The target is the bacterial ferric uptake regulation protein.

Target sequence: MSENLAPDSSLQQQMETFEETCRTADLKLTHQRLEIYRELARATDHPSAETLHTRLQKSLPTLSLDTVYRTLATFEQHHLVKKVQTVDSQAHFEAQMSQHHHVICDSCKEIMDFHWNSFDSTPLPEDLRQWGAIRNKNVTIHGTCRKCQDVKAGKKPA

Starting binder sequence: SLAERWASMTSDEKFRVYEAIIAILPDVDPDSPAFDRFFRAVTEEGRGLTPAQEEIVERAIAQ

Predicted structure:
Amino acid sequence: MSENLAPDSSLQQQMETFEETCRTADLKLTHQRLEIYRELARATDHPSAETLHTRLQKSLPTLSLDTVYRTLATFEQHHLVKKVQTVDSQAHFEAQMSQHHHVICDSCKEIMDFHWNSFDSTPLPEDLRQWGAIRNKNVTIHGTCRKCQDVKAGKKPA
Amino acid sequence: SLAERWASMTSDEKFRVYEAIIAILPDVDPDSPAFDRFFRAVTEEGRGLTPAQEEIVERAIAQ
Repeated sequence: MSENLAPDSSLQQQMETFEETCRTADLKLTHQRLEIYRELARATDHPSAETLHTRLQKSLPTLSLDTVYRTLATFEQHHLVKKVQTVDSQAHFEAQMSQHHHVICDSCKEIMDFHWNSFDSTPLPEDLRQWGAIRNKNVTIHGTCRKCQDVKAGKKPA
Repeated sequence: SLAERWASMTSDEKFRVYEAIIAILPDVDPDSPAFDRFFRAVTEEGRGLTPAQEEIVERAIAQ
């Protein structure tokens, strides 16, 4: 039955992959860890630890912000989540571990995911092949989005 | 000490402290009471780090 689910059930598949990864890494799957990961996996807006904690208060009313920080750091150590490189002083997170990239508006701080197949498939420079063990390569593009450019120019939003 | 600075640190700096302390204690479950006691000693009382561990944590904050 479940093997015929459409691709739009991706959260369920992501949770199954998370559970398998934890089992393989001997990382205990507690209720707190499961719910923190699920909330991050549902998010598309790259939340901070504080935002994540606020969202979880209804379902986990005794959850401390300290526990959210510790859990995110543990997940990052095991490559279950990523910290998103941003231009502000807040740490932002995502559970999307498949290859992708970010573009960030310096004005409104919006973070957008994008894919770049030709970059992904380009071989590393020869000098880096002997540097050591490479875990990933990612691009973060900084700039001013069209909406913010239009505001600066006095144009009406489309 | 970290205890004097903790309340004023940015979210990103605090996260880097969590990362560093987890790395310092690789055999301690971050969800365990032992981890919590160690972390509180460092961030609330300003004690528990060796000089070498203090250097690791300060480098993490400075990133």

All structures and binding outcomes here were computed from models rather than measured.

The first variant was Pro30→Tyr, in a binder loop where the proline only grazed the target's Arg70 and Thr74. This was predicted to leave a far weaker binder, so the starting design remained the reference, meaning the best design so far. Tyrosine made a backbone hydrogen bond to Arg70, but the binder's Asp29 lost its salt bridge to the target's Arg33. Proline restricts the backbone, and may have held this loop in shape.

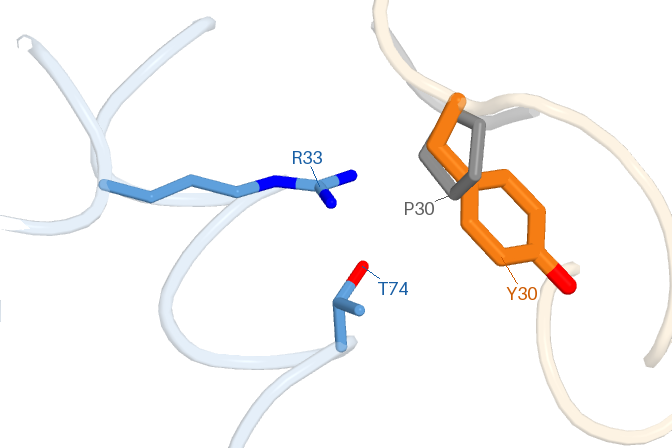
Pro30→Tyr near the target's Arg33 and Thr74, with the old side chain gray, the new one orange and target residues blue. Each close-up shows one of several predicted models, with close polar atoms joined by dashes; only those that persist from model to model count as bonds in the text.

Tyr18→Trp changed a residue in the binder's second helix that hydrogen-bonded to the target's Asp66 and lay against Asp66, Tyr69 and Arg70. The target was expected to be bound far worse than by the reference. No reliable complex emerged. Tryptophan is bulkier and lacks the hydroxyl, and either difference might have spoiled the fit.

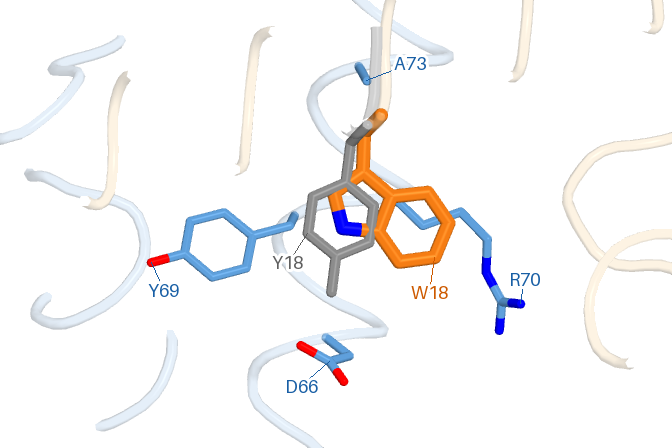
Tyr18→Trp beside the target's Asp66, Tyr69 and Arg70.

Tyr18→Arg replaced the same ring, and its bond to Asp66, with a long, positive side chain. In predicted binding, this made the binder far inferior to the reference. Its placement was again uncertain. Arginine could in principle pair with Asp66, but it would also bring positive charge close to the target's Arg70.

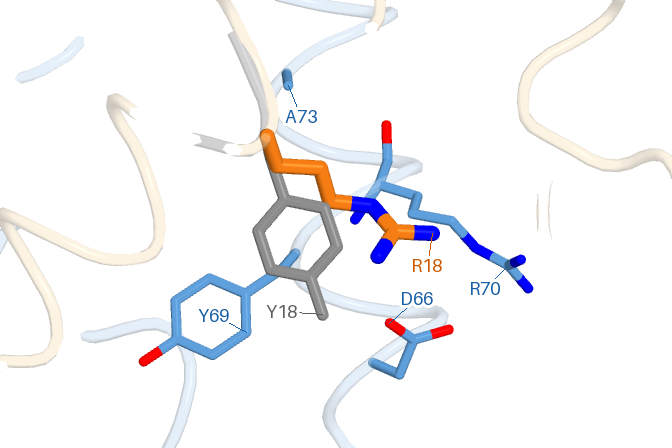
Tyr18→Arg, laid onto the earlier design's pose, with the target's Asp66, Tyr69 and Arg70.

Ser11→Asn came at the start of that helix, where the serine hydrogen-bonded to the target's Glu50 and Tyr69 and touched Gln90. Against the reference, it was predicted to give a much poorer binder. The model found no convincing arrangement, so there were no new contacts to explain why this modest change cost so much.

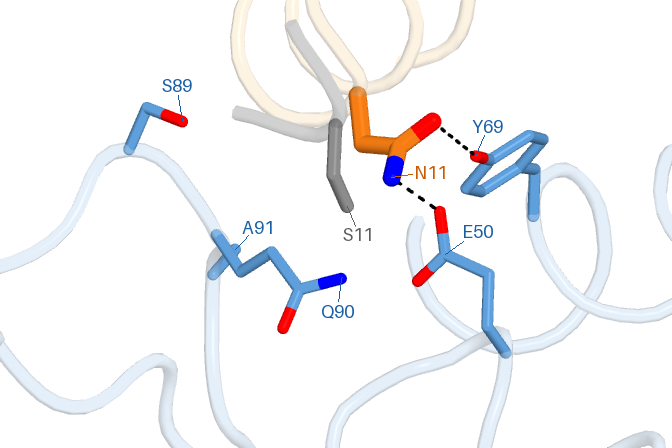
Ser11→Asn among the target's Glu50, Tyr69, Ser89 and Gln90.

Tyr18→Asp put a short acid in place of the ring lying along the target's Asp66, Tyr69 and Arg70. This left a far weaker binder in the prediction, with no dependable binding position. Aspartate probably covered too little of that surface, and may also have been repelled by Asp66.

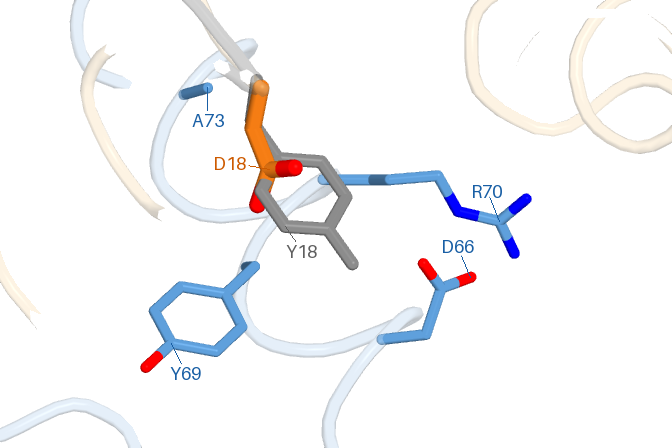
Tyr18→Asp, laid onto the earlier design's pose, near the target's Asp66, Tyr69 and Arg70.

Next came Asp12→Lys/Ile22→Asp/Pro30→Gln. On the target, Asp12 had a salt bridge to Lys83, a backbone hydrogen bond to Ser89 and contact with Ala91; Ile22 rested on Ala73, and Pro30 skimmed Arg70 and Thr74. Following these changes, the target was expected to be bound far worse. The complex could not be modelled with confidence. Lysine facing Lys83, an acid at a nonpolar contact and a looser loop were all plausible causes.

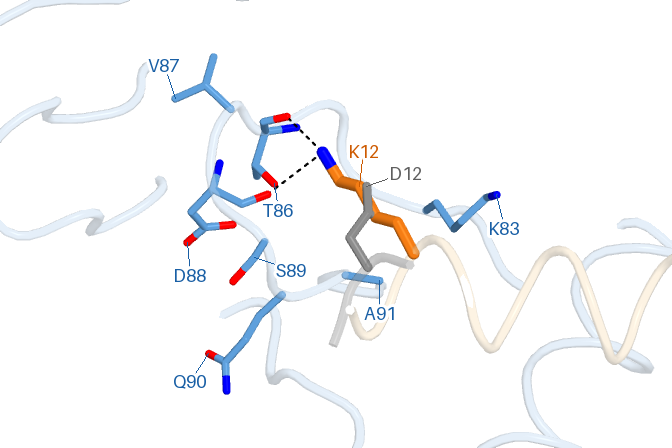
Asp12→Lys, from the triple change, near the target's Lys83, Ser89 and Ala91.

Asp12→Ala trimmed the side chain that paired with the target's Lys83 and touched Ala91. In predicted binding, the variant was superior, and it became the reference. Alanine kept the backbone bond to Ser89 and nestled against Gln90. Lys83 now paired with the binder's Glu19, and no longer sat close to the binder's like-charged Arg16. The original salt bridge was apparently replaceable, and a small side chain may have fitted this target loop more easily.

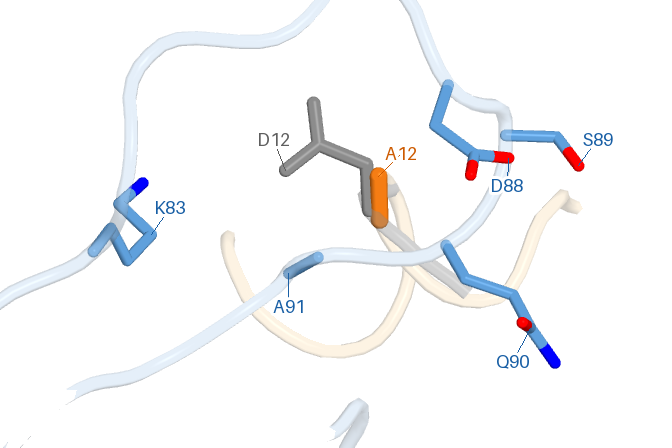
Asp12→Ala beside the target's Lys83, Ser89, Gln90 and Ala91.

Phe15→Tyr/Glu19→Asp/Asp31→Gly followed. Phe15 sat among the target's Tyr69, Leu72, Ala73, Lys83 and Phe93. Glu19 paired with Lys83 while lying near the like-charged Glu76, and Asp31, in the binder's loop, paired with Arg33. Against the reference, the prediction was a much poorer binder. Tyr15 kept the ring's contacts and added a hydrogen bond to Glu76, but the salt bridges at 19 and 31 vanished while Asp19 stayed near Glu76. Those losses were the likely cost, although their shares could not be separated.

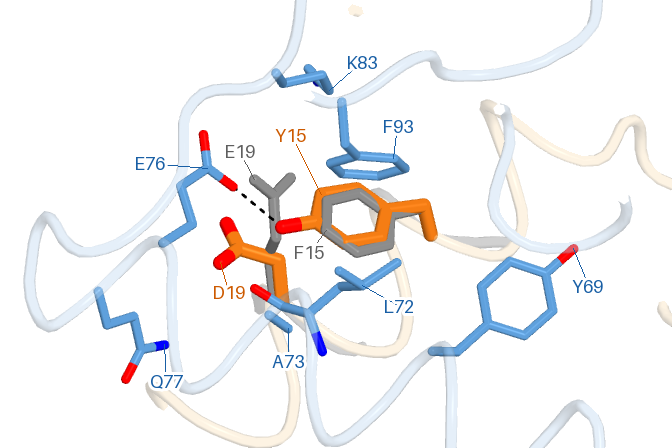
Phe15→Tyr and Glu19→Asp with the target's Tyr69, Leu72, Glu76, Lys83 and Phe93.

Phe15→Tyr was then tried alone, adding a hydroxyl to the ring in that largely nonpolar pocket. It left an about equally good binder in the prediction and was not adopted. Tyrosine retained the packing and hydrogen-bonded to the target's Glu76 and the backbone of Leu72 and Ala73. Those bonds may only have repaid the cost of taking the hydroxyl out of water. The previous loss therefore pointed to the changes at 19 and 31.

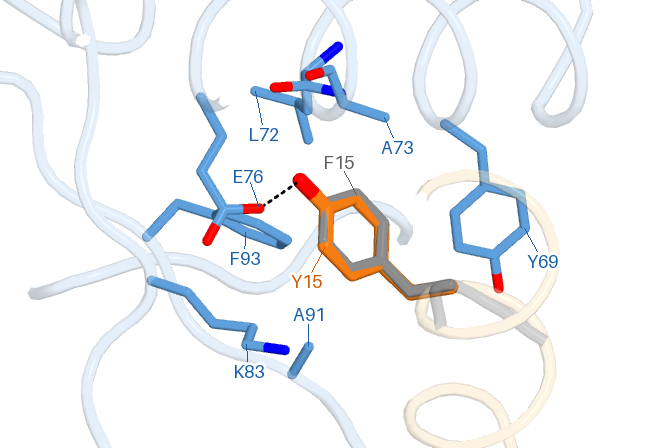
Phe15→Tyr among the target's Tyr69, Leu72, Ala73, Glu76 and Phe93.

Asp31→Asn neutralized the loop residue that paired with the target's Arg33, keeping nearly the same shape. The target was expected to be bound worse than by the reference. Asparagine only brushed Arg33, Arg70 and Thr71, suggesting that the negative charge itself mattered beside this basic patch.

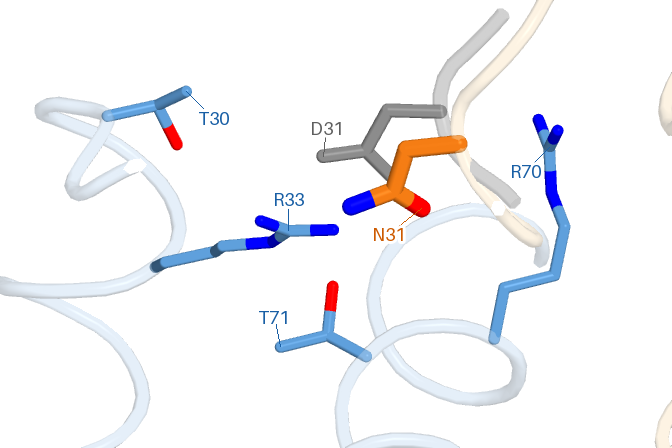
Asp31→Asn near the target's Arg33, Arg70 and Thr71.

Ser11→Asp replaced the serine that hydrogen-bonded to the target's Glu50, Tyr69 and Ser89 backbone and touched Gln90. In predicted binding this was superior, and it joined Ala12 in the reference. Aspartate kept the bonds to Tyr69 and Ser89, packed against Glu50, Tyr69 and Gln90, and added a hydrogen bond to the Ala91 backbone. A carboxylate may accept these bonds better than asparagine's similarly sized amide. The contacts did not explain why the nearby negative charge of Glu50 was tolerated.

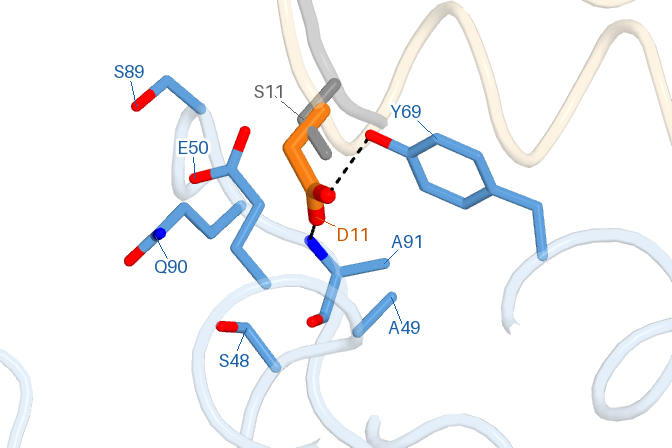
Ser11→Asp among the target's Glu50, Tyr69, Gln90 and Ala91.

Tyr18→Leu offered a purely nonpolar side chain where tyrosine met the target's Asp66, Tyr69 and Arg70. Against the reference, it was predicted to give a much poorer binder, and no trustworthy complex was found. Together with the earlier replacements, this suggested that the site favored a flat ring and a well-placed hydroxyl in combination.

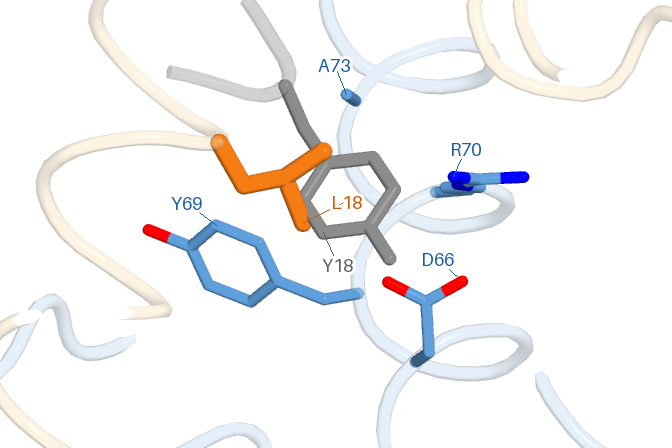
Tyr18→Leu beside the target's Asp66, Tyr69 and Arg70.

Tyr18→Thr/Asp31→Tyr/Phe35→Leu altered three neighbors of the target's Arg70. Tyr18 also bonded to Asp66, Asp31 now paired with both Arg33 and Arg70, and Phe35 leaned on Arg70 from the binder's third helix. The combination left a far weaker predicted binder. Thr18 still touched Tyr69 and Arg70 but lost Asp66, Tyr31 traded its salt bridges for packing against Gln32, Arg33 and Thr67, and Leu35 still reached Arg70. The lost polar contacts probably mattered, though no single change could be blamed.

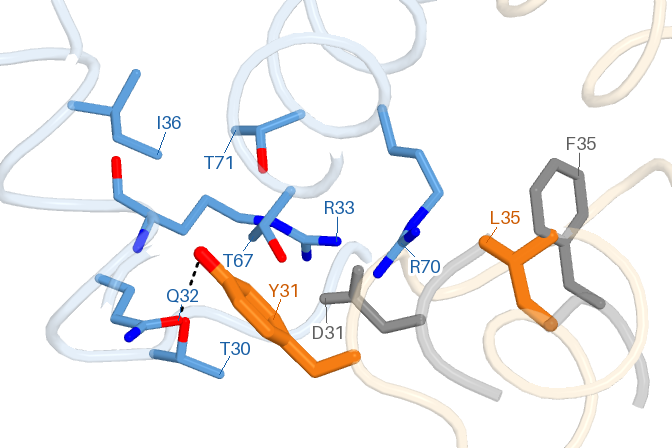
Asp31→Tyr and Phe35→Leu near the target's Gln32, Arg33, Thr67 and Arg70.

Asp11→Lys/Tyr18→Ala/Ile22→Glu ran along the binder's second helix. Asp11 had bonded to the target's Tyr69, Ser89 and Ala91, Tyr18 to Asp66, and Ile22 had rested on Ala73. The target was expected to be bound far worse, and the binder's position was left unresolved. Removing Tyr18 might have sufficed, given its history, but the two charge changes could also have contributed.

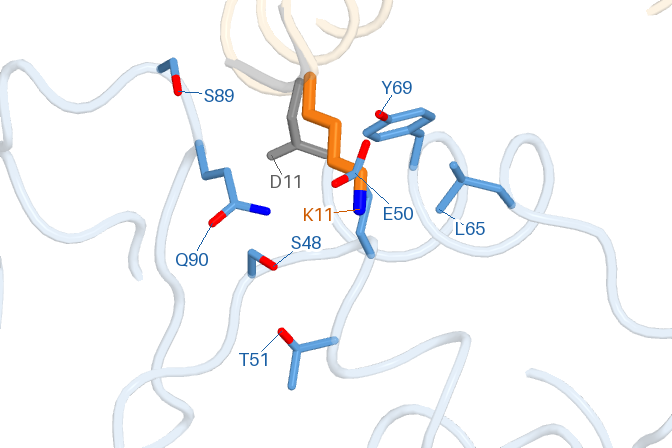
Asp11→Lys, with the variant laid onto the earlier design's pose, near the target's Glu50, Tyr69 and Gln90.

Phe15→Tyr/Glu19→Ala/Val28→Asp involved the ring in the pocket by the target's Leu72 and Phe93, the acid between the target's Glu76 and Lys83, and a loop valine with no steady contact. In predicted binding, the variant was superior, and all three changes entered the reference. Tyr15 hydrogen-bonded to Glu76 and the Leu72 backbone. Ala19 scarcely reached Ala73, giving up both the Lys83 salt bridge and the like-charge contact with Glu76. Asp28 lay against the target's Leu27, formed backbone hydrogen bonds with Lys28 and Arg33, and bonded to His78. The loop's contacts shifted, with the binder's Asp31 leaving Arg33 for Lys28. Since Tyr15 had earlier been neutral alone, the new loop contacts or the relief near Glu76 seemed likelier causes, but neither was isolated.

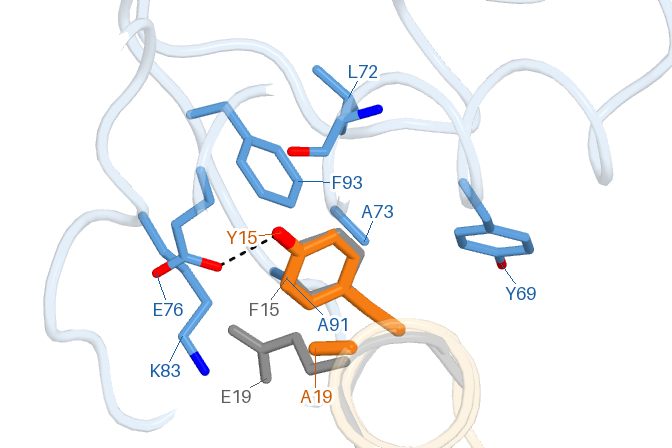
Phe15→Tyr and Glu19→Ala with the target's Leu72, Ala73, Glu76, Lys83 and Phe93.

Pro30→Gln changed a proline that now sat against the target's Lys28, Thr30 and Arg33. Against the reference, it was predicted to give a much poorer binder. Glutamine made only glancing contacts, and the binder's Asp27 lost its backbone bond to Arg33 and its salt bridges to Arg33 and Arg70. As with tyrosine here, a neighboring acid lost its hold, consistent with proline organizing the loop.

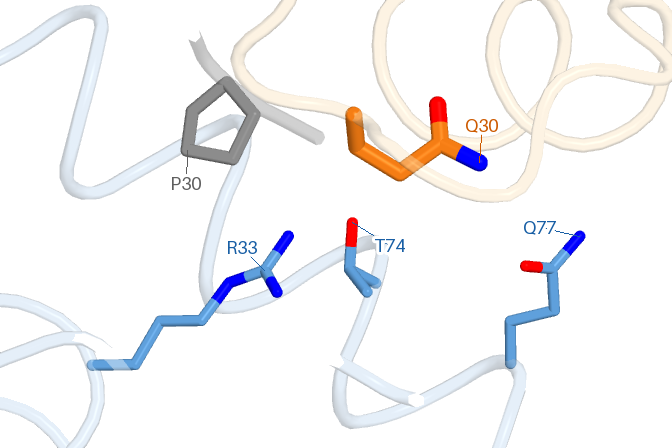
Pro30→Gln, with the old binder laid onto the new pose, near the target's Arg33, Thr74 and Gln77.

Arg16→Leu removed a positive charge that lay near the target's Lys83 in this reference. It left an about equally good binder in the prediction and was not kept. Leucine hardly reached Lys83, so the position was probably too peripheral for either repulsion or packing to count for much.

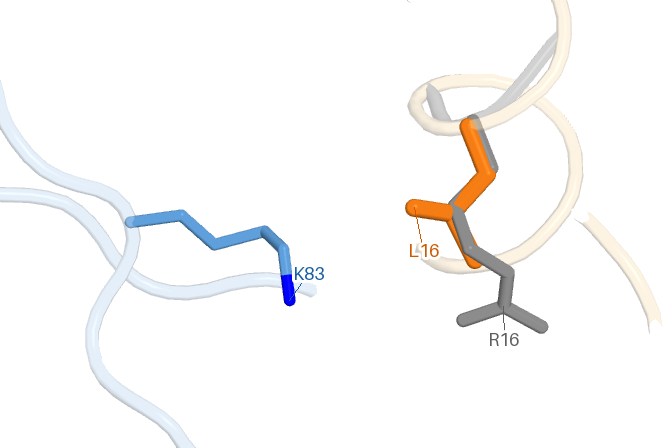
Arg16→Leu beside the target's Lys83.

Asp31→Tyr, on its own, replaced the acid paired with the target's Lys28. The target was expected to be bound far worse than by the reference. Tyrosine lay against Arg33 and hydrogen-bonded to Thr71, but the salt bridge disappeared, as did the backbone bond from the binder's Asp27 to Arg33. As with asparagine, neutral contacts apparently could not replace the charge, and the added bulk may have disturbed the loop.

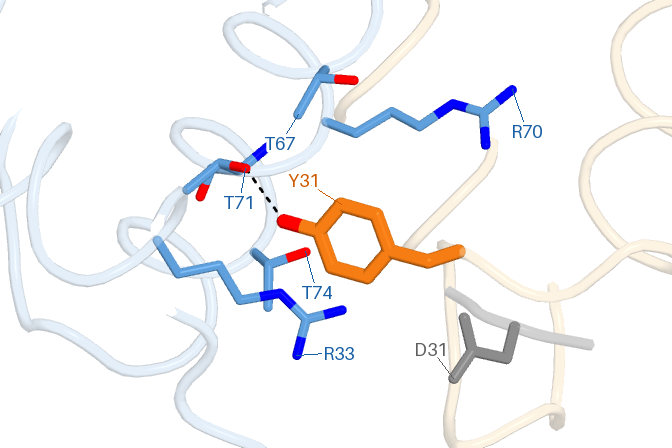
Asp31→Tyr, with the old binder laid onto the new pose, near the target's Arg33, Arg70 and Thr71.

The best design overall carried Ser11→Asp/Asp12→Ala/Phe15→Tyr/Glu19→Ala/Val28→Asp. It was predicted to bind far better than the start, with a confidently modelled interface.

Final binder sequence: SLAERWASMTDAEKYRVYAAIIAILPDDDPDSPAFDRFFRAVTEEGRGLTPAQEEIVERAIAQ

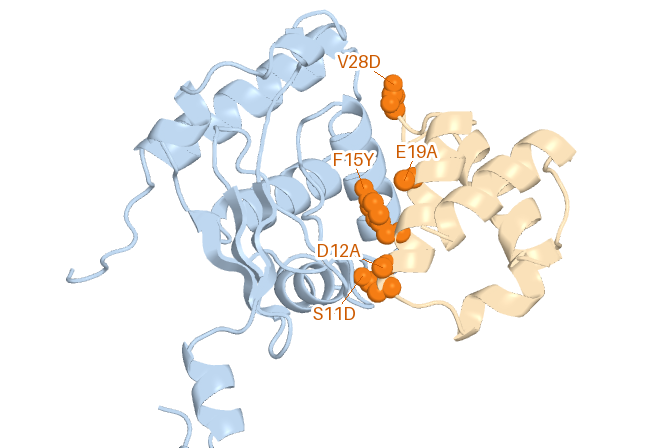
The final complex, with the target pale blue, the binder pale orange and side chains that differ from the start shown as orange spheres.

Along the binder's second helix, the predictions favored aspartate at 11 and a small alanine at 12, both against the target's Ser89–Ala91 loop. Position 15 suited either phenylalanine or tyrosine in the pocket by the target's Tyr69, Leu72 and Phe93. Position 18 was stricter, with tyrosine, bonded to the target's Asp66, preferred over every replacement tried. Ile22 and Phe35 supplied nonpolar contacts around the target's Ala73 and Arg70, though neither was tested alone, while position 16 accepted arginine or leucine equally.

Facing the target's basic Lys28, Arg33 and Arg70, the predictions favored an acidic binder loop, with aspartates at 27, 28, 29 and 31 around Pro30. The evidence was direct for Pro30 and Asp31, whereas Asp28, like Ala19, was supported only in combination. The changes to avoid were replacing Tyr18 or Pro30, neutralizing Asp31 and putting asparagine at 11.